The target is a DUF4116 domain-containing protein from Clostridioides difficile.

Target sequence: MLREDIDIDWIKEHPWDLKDAKVQTYEMCIESIKKDGLFLKDIRWDELDFNKEQINNLCLIAVKENGLALEYVKKQTEEICILAIKDSSYSFKYVKEQTPKICSIAVKEDIGALKYVENQTP

Starting nanobody, numbered sequentially along the chain: QVQLVESGGGSVQAGGSLRLSCAASGYTSDDITFGWFRQAPGKEREGVAALSVIIDNTYYADSVKGRFTVSLDNAKNTVYLQMNSLKPEDTALYYCAAKLDFLGGRLDPEKYDYWGQGTQVTVSA

All structures and effects on binding described here are computed estimates, and none has been tested experimentally.

The first mutant, I55K, changes the binder's Ile55, a CDR2 residue that rests against target Glu79. Its predicted binding looks like a large step backward from the starting design, and no reliable binding geometry emerges. Although lysine could in principle pair with a glutamate, this site probably depends on a compact nonpolar side chain.

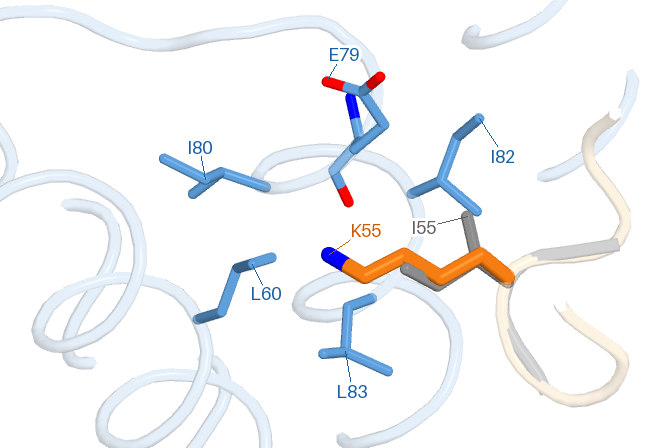
I55K overlaid on the earlier design's pose near target Glu79, Ile82 and Leu83, with the old side chain in gray, the new one in orange and target residues in blue. Dashes in these pictures mark polar contacts in a single prediction; only those that persist from model to model count as bonds in the text.

G105N adds a side chain to the binder's CDR3, where Gly105 only grazes target Glu53. Predicted binding remains comparable, so the starting design stays the current lead. The asparagine forms a hydrogen bond to Glu53, but such a bond may do little more than replace those both groups make with water.

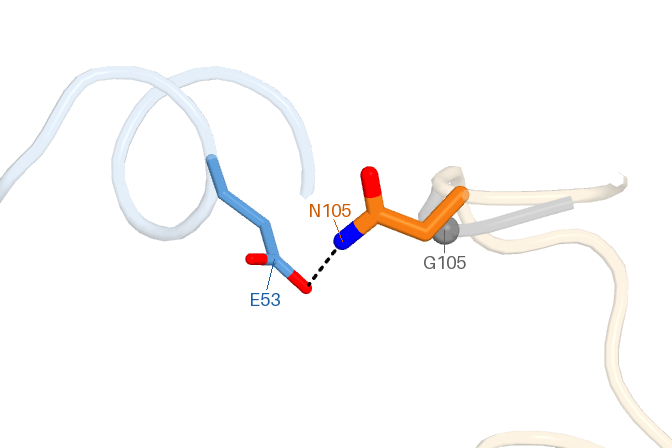
G105N beside target Glu53.

F102D replaces the binder's Phe102, whose ring lies against Leu60, Ile61, Lys64 and Leu83 on the target's helices. With this change, the complex is expected to be far less stable. The mutant cannot be placed with confidence, plausibly because a small charged group covers a largely hydrophobic patch poorly, even with a lysine nearby.

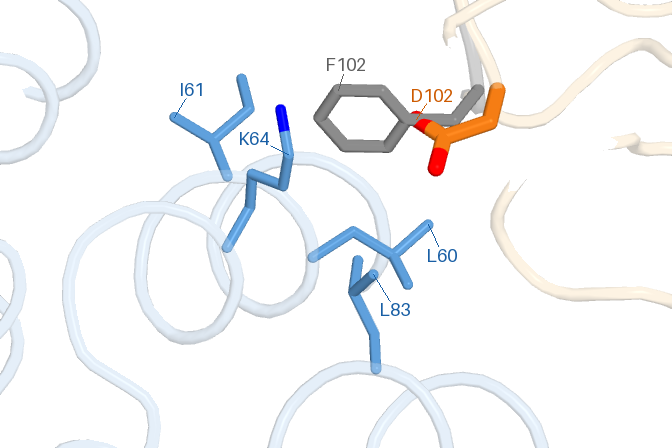
F102D overlaid on the earlier design's pose, with target Leu60, Ile61, Lys64 and Leu83.

F102P exchanges the same ring, which spans that patch, for proline. Binding is predicted to fall, and the binder's position is again uncertain. Proline is nonpolar, but it has less reach than phenylalanine and restricts the backbone, either of which could explain the loss.

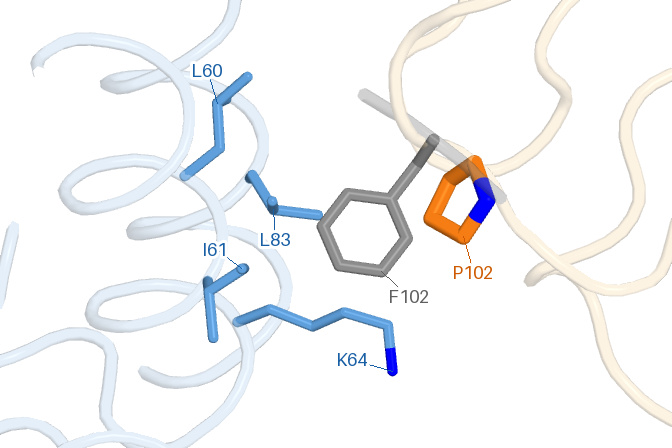
F102P with target Leu60, Ile61, Lys64 and Leu83.

R106Y changes the binder's Arg106, which forms a salt bridge with target Glu79. In the prediction this mutant looks like an improvement, and it becomes the current lead. The tyrosine only brushes target Leu60 and Glu79, while the binder's Ile55 gains contact with target Ile82. The benefit may therefore be indirect, with the ring helping neighboring residues settle against the target.

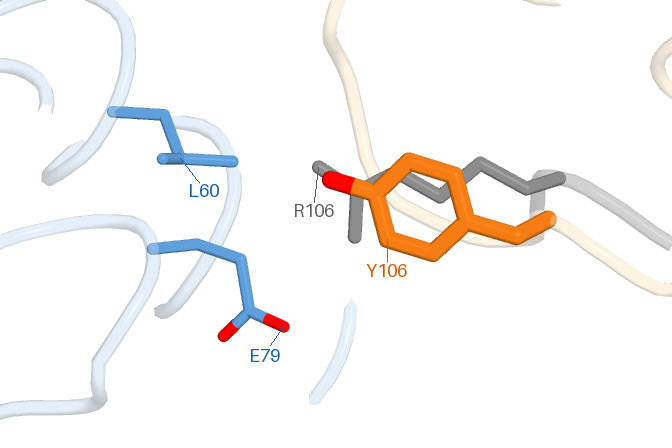
R106Y with target Leu60 and Glu79.

D56Q alters the binder's Asp56, a CDR2 residue whose backbone hydrogen-bonds to target Lys101. Modeled binding stays about level with the current lead, and the change is not kept. The glutamine lies against target Lys86, but the Lys101 bond disappears, as does the backbone bond from the binder's Ile54 to Lys86. The gain and the losses may roughly cancel.

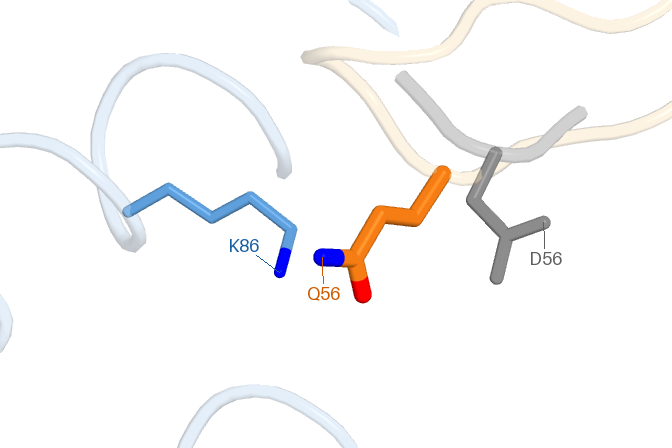
D56Q beside target Lys86.

F102L puts leucine in place of the binder's Phe102, which in the current lead contacts target Leu60, Lys64 and Leu83. The resulting complex is predicted to be much less stable, with no dependable arrangement of the two chains. Hydrophobicity alone seems insufficient here, suggesting that the ring's size and flat shape matter.

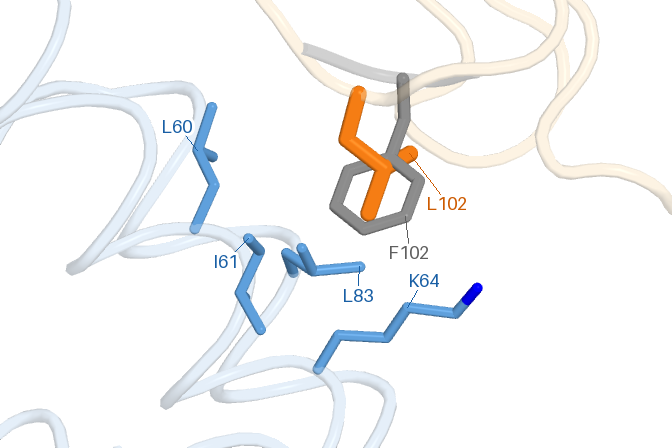
F102L with target Leu60, Ile61, Lys64 and Leu83.

L103T changes the adjacent binder residue, Leu103, which nestles against target Asn57, Leu60 and Ile61. The computed effect is a sharp reduction in binding, and the mutant's placement is unresolved. Threonine is shorter and partly polar, so it probably leaves this stretch of helix poorly covered.

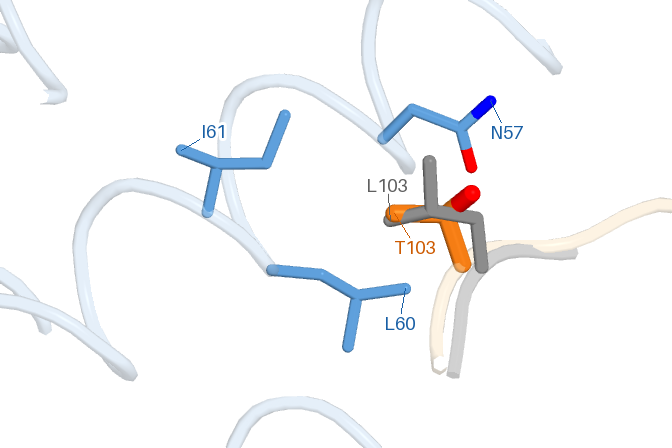
L103T with target Asn57, Leu60 and Ile61.

D56G removes the side chain of the binder's Asp56, the residue linked through its backbone to target Lys101. This mutant looks like a step forward in predicted binding, and R106Y+D56G becomes the current lead. The glycine makes only slight contact with target Lys86, but the binder's neighboring Asn57 gains a hydrogen bond to target Glu78. Glycine may give the loop the freedom to position that neighbor better, and losing a negative charge may also ease the approach to the glutamate.

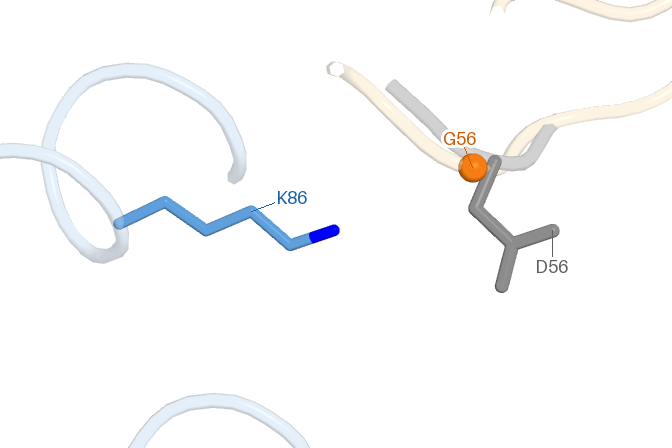
D56G beside target Lys86.

N57R replaces the binder's Asn57, which now hydrogen-bonds to both Glu78 and Lys101 of the target. Predicted binding deteriorates greatly, and the model yields no trustworthy complex. A short, neutral amide can serve an acidic and a basic partner at once, whereas arginine is probably too long and may be repelled by the lysine.

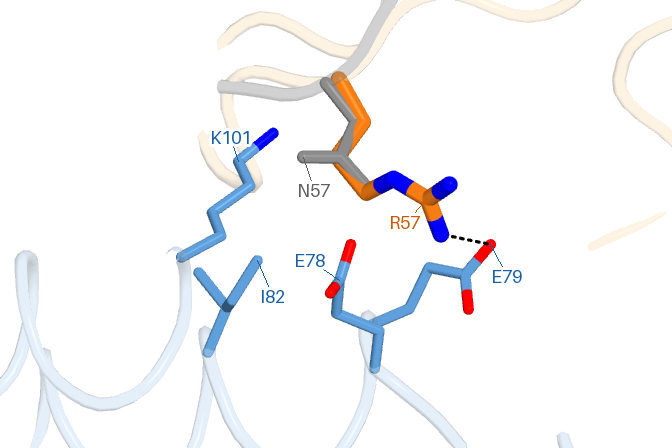
N57R with target Glu78, Glu79, Ile82 and Lys101.

L103N substitutes an amide for the binder's Leu103, which covers target Asn57, Leu60 and Ile61. If the binder acquires this change, the complex is expected to be far less stable. As with threonine, the docking is uncertain. Asparagine resembles leucine in outline, so the result points to a need for nonpolar character at this position.

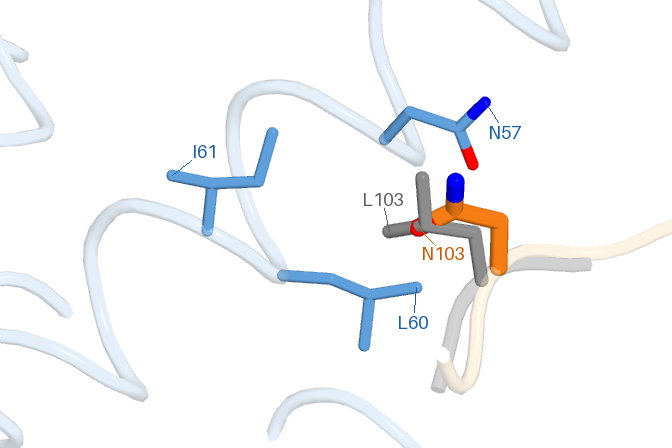
L103N overlaid on the earlier design's pose, with target Asn57, Leu60 and Ile61.

Y106Q changes the binder's Tyr106, which in the current lead has just a glancing contact with target Glu79. Binding is predicted to weaken, and the glutamine keeps no consistent contact with the target. Since tyrosine fares better than both arginine and glutamine, its rigid ring may support the loop, although the sparse contacts cannot establish this.

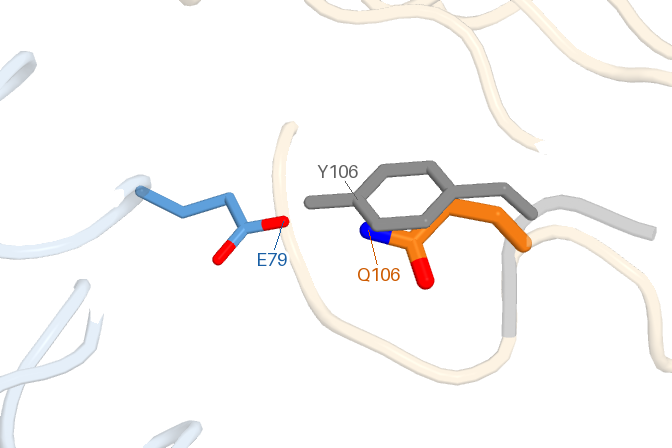
Y106Q beside target Glu79.

I55N changes the binder's Ile55, which now sits against target Glu79 and Ile82 and makes a backbone hydrogen bond to target Lys86. The prediction shows a major setback, without a well-defined binding mode. Both lysine and asparagine fare poorly here, which suggests that the position needs a hydrophobic side chain.

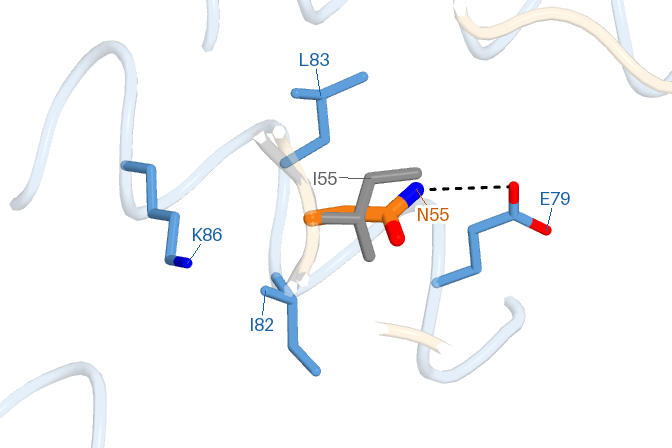
I55N with target Glu79, Ile82, Leu83 and Lys86.

G56T restores a side chain at the binder's Gly56, which lightly touches target Lys86. Modeled binding declines relative to the current lead, even though the threonine backbone recovers the hydrogen bond to target Lys101. Aspartate makes the same bond and also trails glycine, so flexibility or free space seems to be worth more here than that interaction.

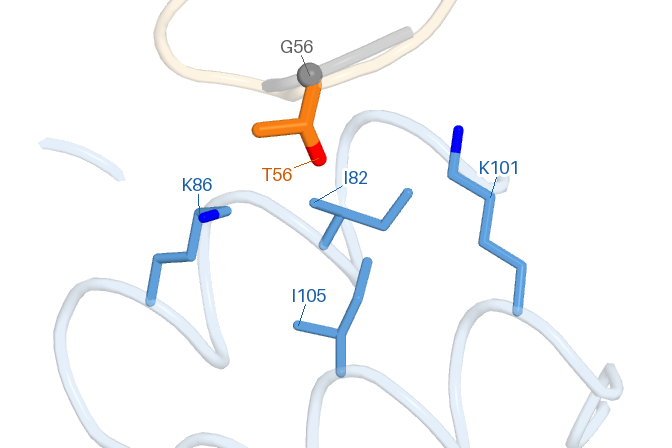
G56T with target Ile82, Lys86, Lys101 and Ile105.

G104V adds a branched side chain at the binder's Gly104, which in the current lead skims target Asn57 and Leu60. The complex is predicted to become more stable, and the change joins the current lead. Valine presses against target Glu53, and its backbone forms a hydrogen bond to target Asn57, as glycine's does in the starting design. It probably fills spare room while steadying CDR3 in a shape suited to that bond.

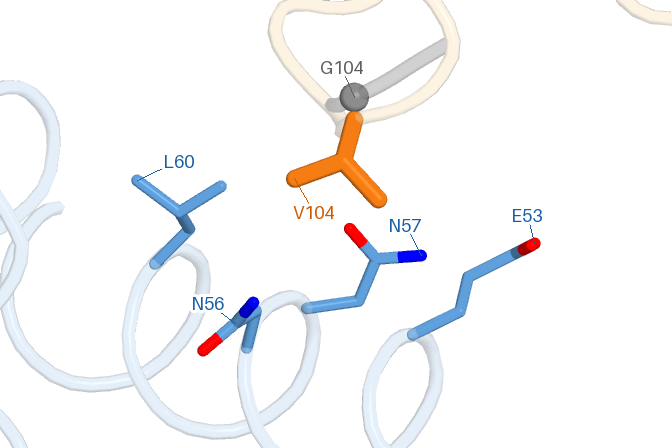
G104V with target Glu53, Asn56, Asn57 and Leu60.

F102L is now tested in this new background, where the binder's Phe102 contacts target Leu60, Ile61, Lys64 and Leu83. Predicted binding drops steeply, and the current lead is retained. The leucine keeps contact with Lys64 and Leu83 but no longer reaches Leu60 or Ile61. The binder's Ile54 also loses target Lys64 and Leu83, and its Leu103 loses target Leu60. The ring thus appears to hold parts of both CDR2 and CDR3 against the helices.

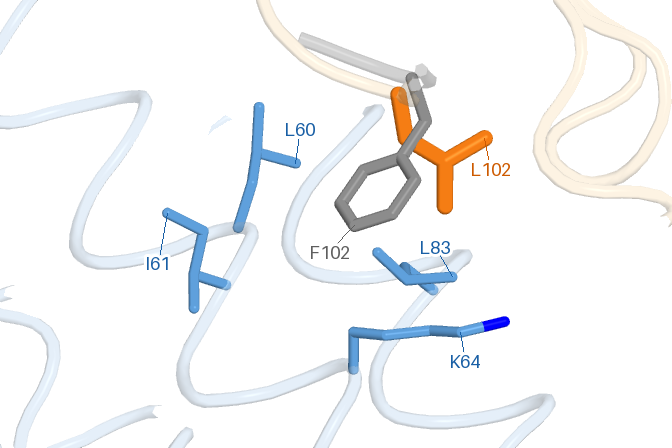
F102L in the G104V background, with target Leu60, Ile61, Lys64 and Leu83.

The best design overall is D56G+G104V+R106Y, which has a confidently modeled interface and is predicted to bind far better than the starting nanobody.

Final sequence: QVQLVESGGGSVQAGGSLRLSCAASGYTSDDITFGWFRQAPGKEREGVAALSVIIGNTYYADSVKGRFTVSLDNAKNTVYLQMNSLKPEDTALYYCAAKLDFLVGYLDPEKYDYWGQGTQVTVSA

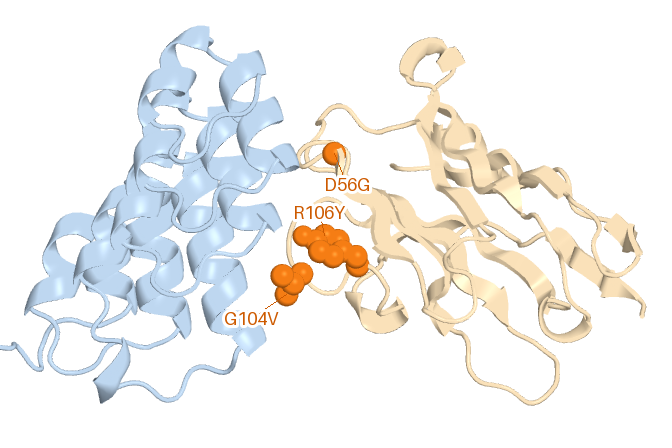
The final complex, with the target in pale blue, the binder in pale orange and the side chains that differ from the start as orange spheres.

For this target, the predictions favor a binder that covers the hydrophobic helical surface formed by Leu60, Ile61, Ile82 and Leu83. On the binder, this calls for an aromatic ring at 102, leucine at 103 and isoleucine at 55, alongside Ile54, which is never varied. Polar contacts surround this core. The binder's Asn57 hydrogen-bonds to target Glu78, Glu79 and Lys101, and its Tyr59 to Glu79, while its Asp31 and Lys111 form salt bridges with target Lys64 and Glu53, respectively. Of these four binder residues, only Asn57 is probed by a change.

The predictions also favor glycine at binder position 56, valine at 104 and tyrosine at 106, probably in part for how they shape the loops. They disfavor polar or charged side chains at 55 and 103, smaller replacements for Phe102, and arginine at 57. An added hydrogen bond or salt bridge does not by itself ensure better predicted binding, which appears to depend more on a close nonpolar fit.